# A Nanobody Against a DsrE Family Protein

The target was a DsrE family protein from Pseudomonadota.

Target sequence: MANIFMKSSWGSDDPTRAAMVFGHGNALARAGHSIRIFLVGEAAPLAIEAVRASLFPVGWPSLAEQWRECVALGVDILVCDACRQARGVTPESIKDSGARIGTPADFVAGVEWSDKIVAE

Starting nanobody, numbered sequentially along the chain: QVQLVESGGGMVQPGGSLRLSCAASGFDFNVLAESWVRRAPGKGPEWVSDIILRLDKTWYADSVKGRFTISRDNAKNTLYLQMNSLKPEDTALYYCARGTRENGIVKDHWGQGTQVTVSS

In silico complex, binder last:
Amino acid sequence: MANIFMKSSWGSDDPTRAAMVFGHGNALARAGHSIRIFLVGEAAPLAIEAVRASLFPVGWPSLAEQWRECVALGVDILVCDACRQARGVTPESIKDSGARIGTPADFVAGVEWSDKIVAE
Amino acid sequence: QVQLVESGGGMVQPGGSLRLSCAASGFDFNVLAESWVRRAPGKGPEWVSDIILRLDKTWYADSVKGRFTISRDNAKNTLYLQMNSLKPEDTALYYCARGTRENGIVKDHWGQGTQVTVSS
């Protein structure tokens, strides 16, 4: 069992890459690891249900399905506060998604908490 | 082994209501989420709703949001789907399903289903 910190900046700009952090996070969580996913940049709008429902990766399950699995597995999803504000993602959307708002201090804490880091 | 039995279906006029039940026999401590899925005549499965057991978090397909409510009675080990404002397009065979840590959310084991028919 390891603490694994994961970071992704992919969103609607590349649906397949956007989904990879969740697919890999789900696989690692199923293997018994503790997972935190930190979403930055274009990944921040993934906290919006309509965005997740519209993104279908090539050869992977839908992003909405993979996100729901992350939440069910207890994967800790954080959404960059500056990135979400710049893109109009509300705190309500983030709460409704099962994620939480992450600050630079949360990013530092995640890195320090981790045994391993995976960036998408 | 866990057995799932759906009930509560029937024939109803548009605008009517039904409450579906899904009784589970036995316990599976690895169950993370429960779902309703439906299959309209001649169509493949369509996801309707999830409930995440650990968090009591719920999600709905856009087509049913605001009309359907998923809930659970943990003491009875029973999943419910309250369906209000029913429309002819809700006509389908409704199944419950369970997601586990090993198999993911939305899943291999479905009951026989319960028929919902909405006709004028």

All structures and binding outcomes here were computed, and are plausible estimates rather than measurements.

## 1. Asp50→Gln

Asp50, in the binder's CDR2, formed a salt bridge with the target's Arg68. On the matter of Asp50→Gln, predicted binding suffered, and the starting design remained the incumbent. The variant could not be placed reliably on the target, probably because a neutral amide cannot replace a carboxylate's attraction to arginine.

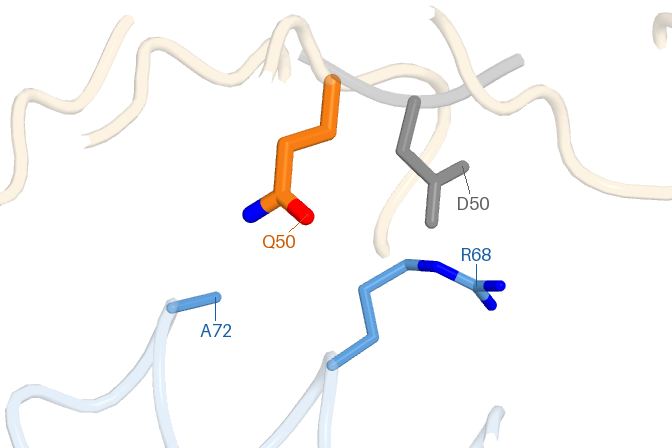
Asp50→Gln beside target Arg68 and Ala72, with the old side chain gray, the new one orange and target residues blue. Only one of the repeated predictions is pictured each time, with dashes for its possible hydrogen bonds; the discussion ignores those that don't recur across predictions.

## 2. Gly104→Arg

Gly104 in CDR3 grazed target Arg30 and Glu69. The computed verdict on Gly104→Arg was that binding worsened. No dependable complex emerged; a long, positive side chain may have been crowded or repelled near Arg30.

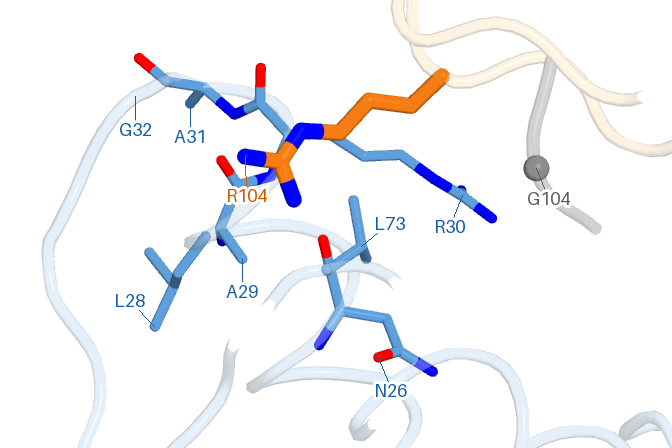
Gly104→Arg, overlaid on the earlier pose near target Ala29, Arg30 and Leu73.

## 3. Asp50→Ser, Ile52→Leu, Ile105→Val

Binder Asp50 paired with target Arg68, while Ile52 in CDR2 rested on target Ala72, and Ile105 in CDR3 on Glu69 and Ala72. The predicted outcome for these substitutions, compared with the incumbent, was a loss. The binding geometry became uncertain. Removing the acid was a plausible cause, though inseparable from the reshaping of the hydrophobic side chains.

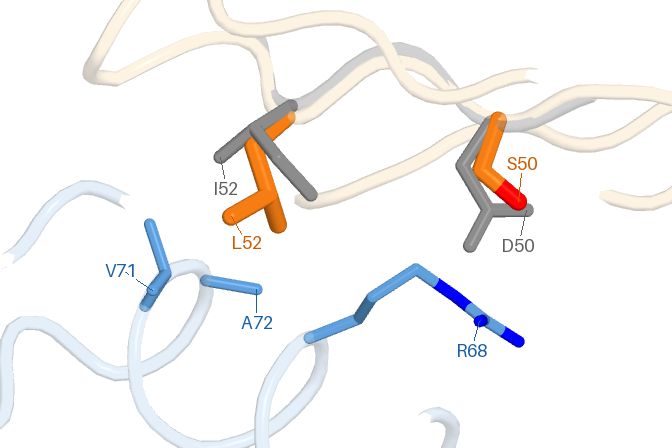
Ile52→Leu and Asp50→Ser, overlaid near target Arg68, Val71 and Ala72.

## 4. Ala33→Ser, Asp56→Asn

Neither Ala33 in CDR1 nor Asp56 in CDR2 touched the target consistently. The variant carrying serine and asparagine was predicted to be a far stronger binder than the incumbent, and replaced it.

Ser33 only brushed target Ala72, and Asn56 made no lasting contact. Elsewhere, binder Ile52 gained packing against target Val71, as did binder Val106 against Arg30, and binder Arg54 hydrogen-bonded to the Ala72 backbone. Binder Leu32 and Ile105 eased off target Leu73 and Glu69, respectively. The benefit was probably indirect, through resettled loops, and neither substitution could be credited alone.

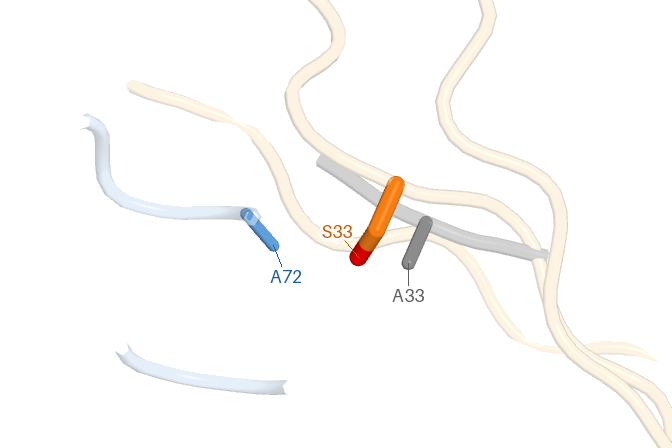
Ala33→Ser beside target Ala72.

## 5. Asn30→Asp, Ser33→Ala, Val106→Ile

In CDR1, Asn30 had no regular partner and Ser33 brushed target Ala72; Val106 in CDR3 lay against target Arg30 and Leu73. With these substitutions, the modelled binder held the target less firmly. Ala33 still brushed Ala72, but Ile106 lay against target Glu65 instead. Binder Leu32 regained its packing with Leu73, while binder Arg54 lost its bond to Ala72. The displacement of residue 106 may have contributed.

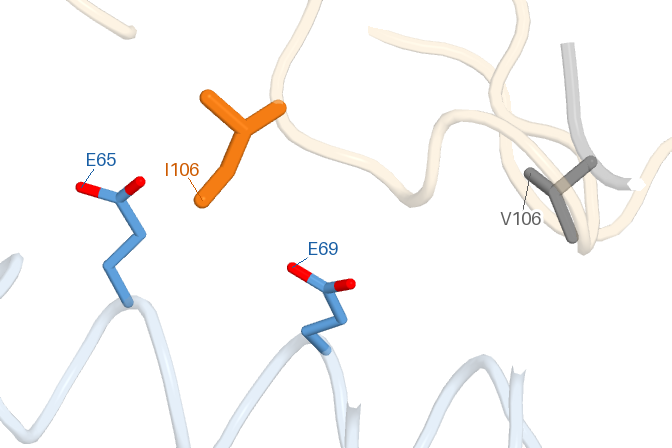
Val106→Ile near target Glu65 and Glu69, with the old binder overlaid on the new pose.

## 6. Gly99→Leu

Gly99 in CDR3 made no persistent contact. In the predictions, the Gly99→Leu variant looked like a better binder than the incumbent, and it was carried forward. Leu99 settled against target Leu73 and binder Trp59 against target Ser97, although binder Arg54 lost its bond to the target's Ala72 backbone. Leucine probably buried nonpolar helix surface that glycine, lacking a side chain, had left uncovered.

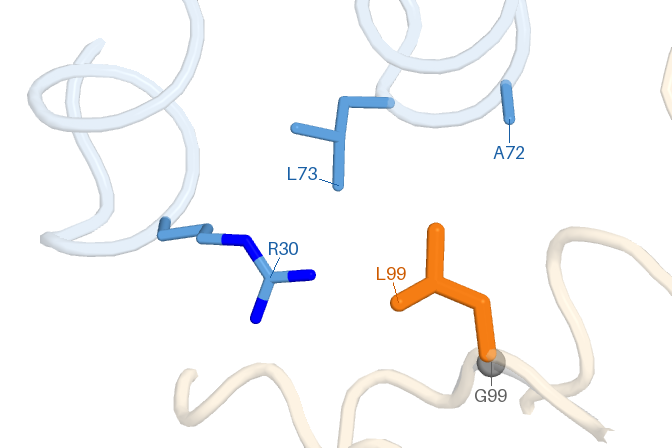
Gly99→Leu beside target Arg30, Ala72 and Leu73.

## 7. Asp50→Glu, Ile52→Arg, Arg101→Ala

Binder Asp50 paired with target Arg68, Ile52 covered target Val71 and Ala72, and Arg101 in CDR3 skimmed target Ala29, Gly32 and Leu73. With this combination, predicted binding suffered greatly, and no credible arrangement was found. Glutamate preserved the charge but lengthened its reach, while Arg52 brought positive charge to a nonpolar patch near Arg68. Either could have disturbed the fit.

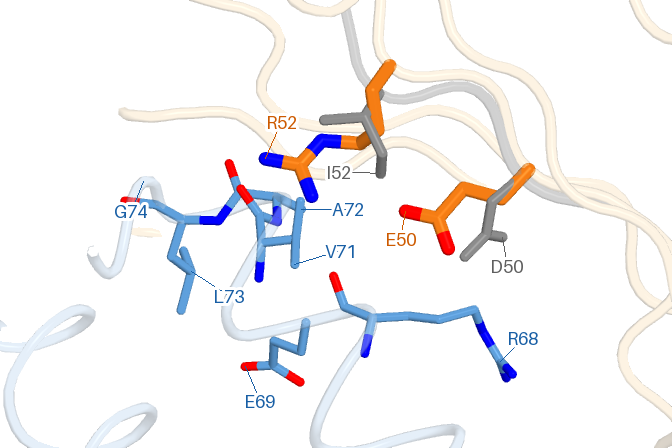
Ile52→Arg and Asp50→Glu, overlaid near target Arg68, Val71 and Ala72.

## 8. Leu99→Gln, Val106→Thr

Binder Leu99 and Val106 both pressed against target Leu73, with Val106 also meeting Arg30. The computed verdict on their polar replacements was that binding worsened sharply. Thr106 kept valine's partners, whereas Gln99 merely grazed target Arg30, Glu69, Ala72 and Leu73. Side chains of similar size presumably could not supply the same hydrophobic burial once they carried polar groups.

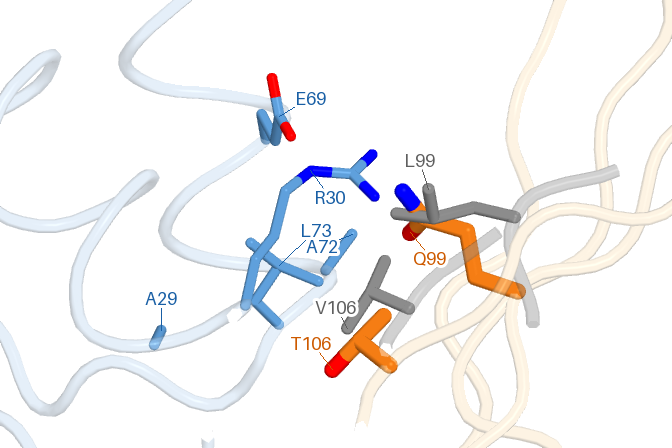
Val106→Thr and Leu99→Gln among target Arg30, Glu69, Ala72 and Leu73.

## 9. Ile52→Asp, Leu55→Tyr, Arg101→Ala

In CDR2, Ile52 covered target Val71 and Ala72, and Leu55 just reached Val71; binder Arg101 skimmed target Ala29, Gly32 and Leu73. The predicted outcome against the incumbent was a large loss. The variant had no well-defined position on the target. Stripping water from Asp52 against a nonpolar surface was a likely penalty, though the other substitutions may have added to it.

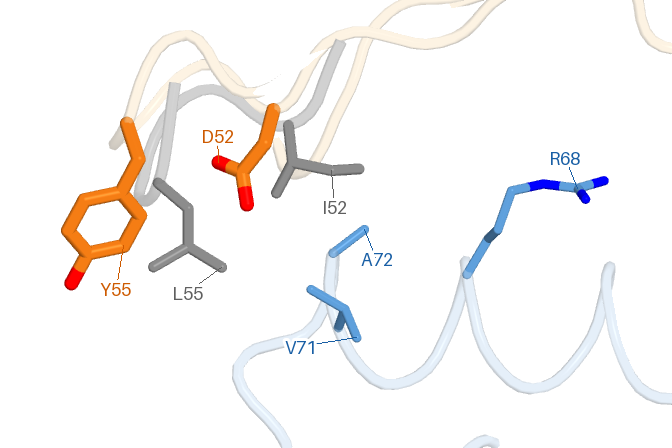
Ile52→Asp and Leu55→Tyr, overlaid near target Arg68, Val71 and Ala72.

## 10. Arg54→Lys, Leu99→Arg, Val106→Leu

Arg54 in CDR2 hydrogen-bonded to the target's Val71 backbone, while binder Leu99 and Val106 shared target Leu73, and Val106 also met Arg30. This variant was computed to be a far weaker binder than the incumbent. Its placement was unresolved, so the cause remained open, but a charged Arg99 seemed poorly suited to Leu73.

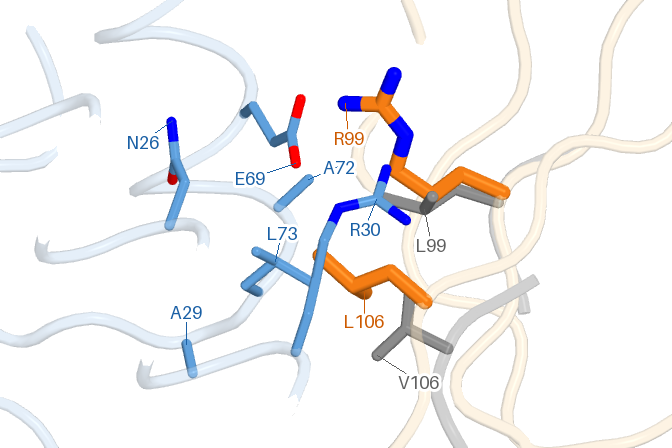
Leu99→Arg and Val106→Leu, overlaid near target Arg30, Glu69 and Leu73.

## 11. Val31→Ile, Leu53→Val, Lys57→Leu

Val31 in CDR1 and Leu53 in CDR2 had no stable target partners. Lys57 in CDR2 formed a salt bridge with target Asp96 and hydrogen-bonded to its backbone. With these substitutions, the modelled binder held the target more firmly and became the incumbent.

Leu57 lay against Asp96, whose backbone now bonded to binder Trp59; Ile31 and Val53 remained without partners. An exposed salt bridge often contributes little because water competes for both charges, so the exchange may have been favorable. Indirect effects from positions 31 and 53 were also possible.

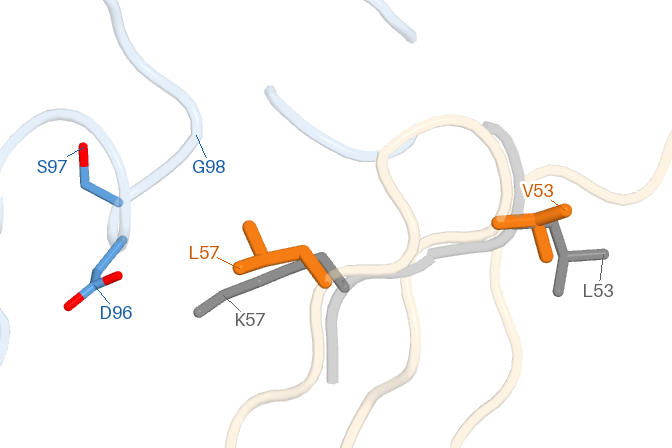
Lys57→Leu and Leu53→Val, with target Asp96, Ser97 and Gly98.

## 12. Val53→Leu, Leu99→Gly

Binder Val53 made no sustained contact, whereas Leu99 rested on target Leu73. In the predictions, the variant reverting both looked like a much worse binder than the incumbent. Neither restored residue engaged the target, the binder shifted, and its Asp50 parted from target Arg68. Together with variant 6, this suggested that Leu99 helped anchor the interface.

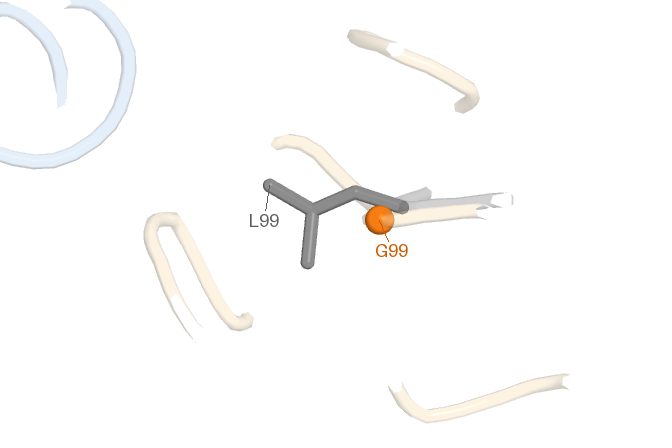
Leu99→Gly, with the old binder overlaid on the new pose.

## 13. Leu32→Ile

Leu32 in CDR1 lightly touched target Ala72 and Leu73. On the matter of Leu32→Ile, predicted binding suffered. Ile32 actually packed more closely against both, but binder Trp59 lost its packing with target Ser97. Branching nearer the backbone may have nudged the binder, improving one contact at another's expense.

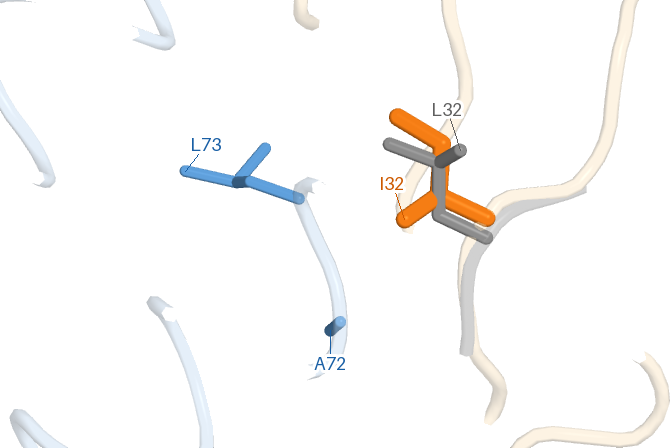
Leu32→Ile beside target Ala72 and Leu73.

## 14. Arg54→Thr, Leu57→Asp

Binder Arg54 bonded to the target's Val71 backbone, and Leu57 lay against target Asp96. The computed verdict on this pair was that binding worsened severely. No trustworthy complex was obtained. Threonine was probably too short to reach the backbone, and Asp57 may have been repelled by Asp96.

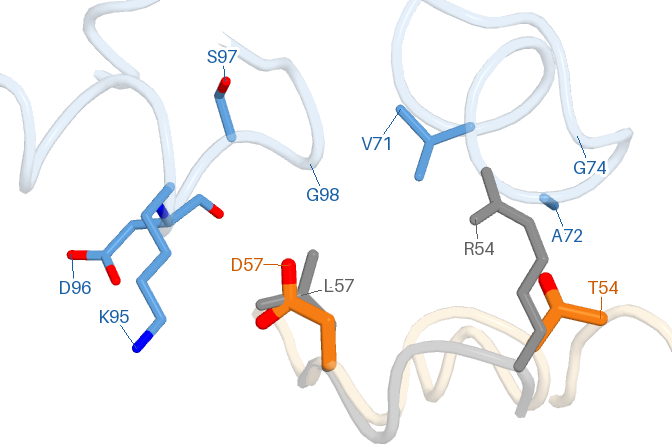
Leu57→Asp and Arg54→Thr, overlaid near target Val71 and Asp96.

## 15. Asp50→Gln, Leu55→Asn

Binder Asp50 paired with target Arg68, and Leu55 grazed target Val71 and Gly98. The predicted outcome of introducing the two amides was a loss relative to the incumbent. Gln50 only brushed Arg68, as Asn55 did Val71. Binder Asp62 no longer sat near the like-charged target Glu49, but that relief apparently did not offset the missing salt bridge.

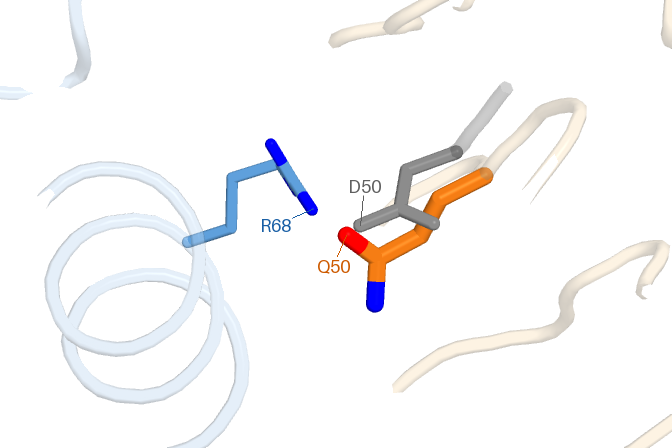
Asp50→Gln beside target Arg68.

## 16. Asp50→Phe

Binder Asp50, the charge partner of target Arg68, was next replaced by an aromatic residue. The Asp50→Phe variant was predicted to be a far weaker binder than the incumbent. Phe50 lay against Arg68, but the binder moved: its Leu57 lost packing with target Asp96, and its Trp59 with Arg68 and Val71. The ring probably added crowding to the cost of losing the charge.

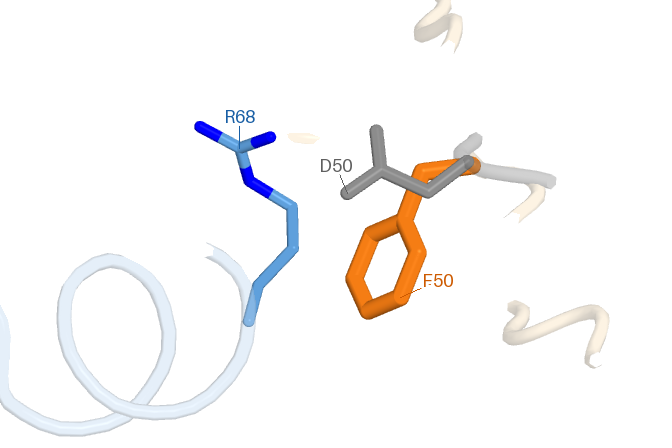
Asp50→Phe beside target Arg68.

## 17. Val106→Trp

Binder Val106 sat against target Arg30 and Leu73. With Val106→Trp, the modelled binder held the target far less firmly. It found no convincing orientation, most likely because the indole ring was too large for a space that suited valine.

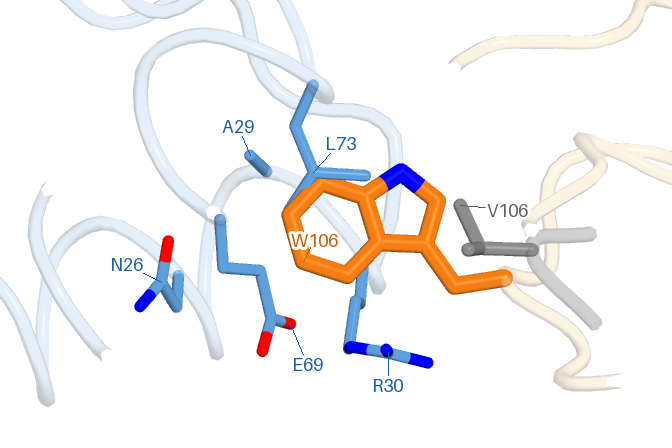
Val106→Trp, overlaid near target Arg30, Glu69 and Leu73.

## 18. Leu99→Tyr, Gly104→Asp

Binder Leu99 rested on target Leu73, and Gly104 skimmed target Arg30. In the predictions, this variant looked like a much worse binder than the incumbent. The binder relocated, bringing Tyr99 against target Arg87 and Asp104 against target Trp10. Its Asp50, Leu57 and Val106 lost their hold on target Arg68, Asp96 and Leu73, respectively. Tyrosine's bulk or the loss of glycine's flexibility may have unseated CDR3.

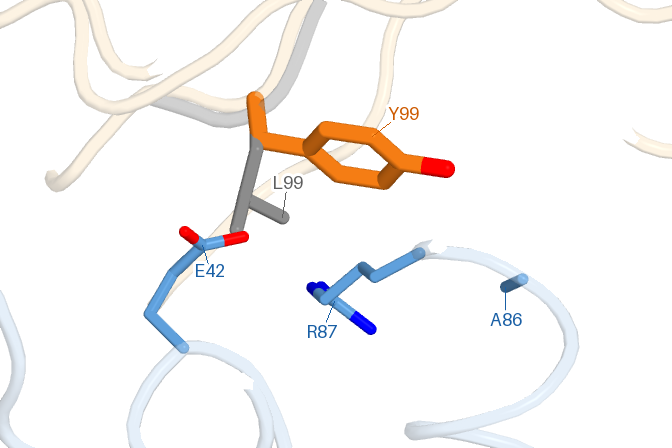
Leu99→Tyr near target Glu42, Ala86 and Arg87, with the old binder overlaid on the new pose.

## What the Predictions Favored

The best design was variant 11, predicted to bind far better than the start. It carried Val31→Ile, Ala33→Ser, Leu53→Val, Asp56→Asn, Lys57→Leu and Gly99→Leu.

Final sequence: QVQLVESGGGMVQPGGSLRLSCAASGFDFNILSESWVRRAPGKGPEWVSDIIVRLNLTWYADSVKGRFTISRDNAKNTLYLQMNSLKPEDTALYYCARLTRENGIVKDHWGQGTQVTVSS

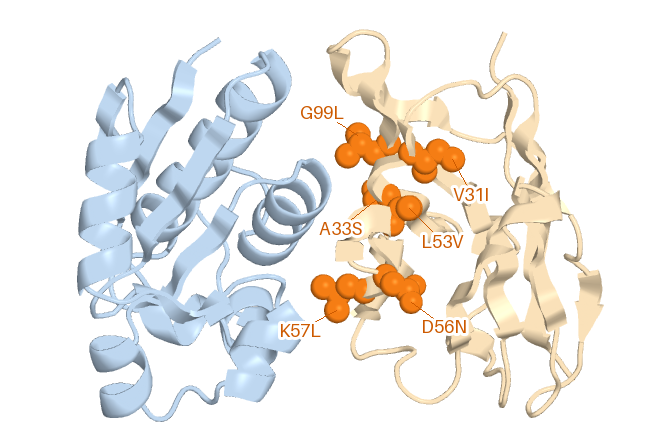
The final complex, with the target pale blue, the binder pale orange and side chains differing from the start as orange spheres.

The predictions favored aspartate at binder position 50, facing target Arg68, together with aliphatic side chains over the target's Val71, Ala72 and Leu73: isoleucine at 52, leucine at 99 and a compact valine at 106. Leucine at 57 was accommodated against target Asp96, although its benefit was never isolated.

Around this core, binder Arg54, Trp59 and Arg101 hydrogen-bonded to the target backbone, and the binder's Trp47 and Trp59 lay against Arg68. Binder Lys65 and Asp108 formed salt bridges with target Glu49 and Arg30, respectively. None of these binder residues was varied alone.

The predictions disfavored removing the charge at 50, placing bulky residues at 104 or 106, and exchanging leucine for isoleucine at 32. Combined substitutions also argued against charge at 52 and polar groups at 99 or 106, where the target appeared to prefer nonpolar side chains of closely matched size.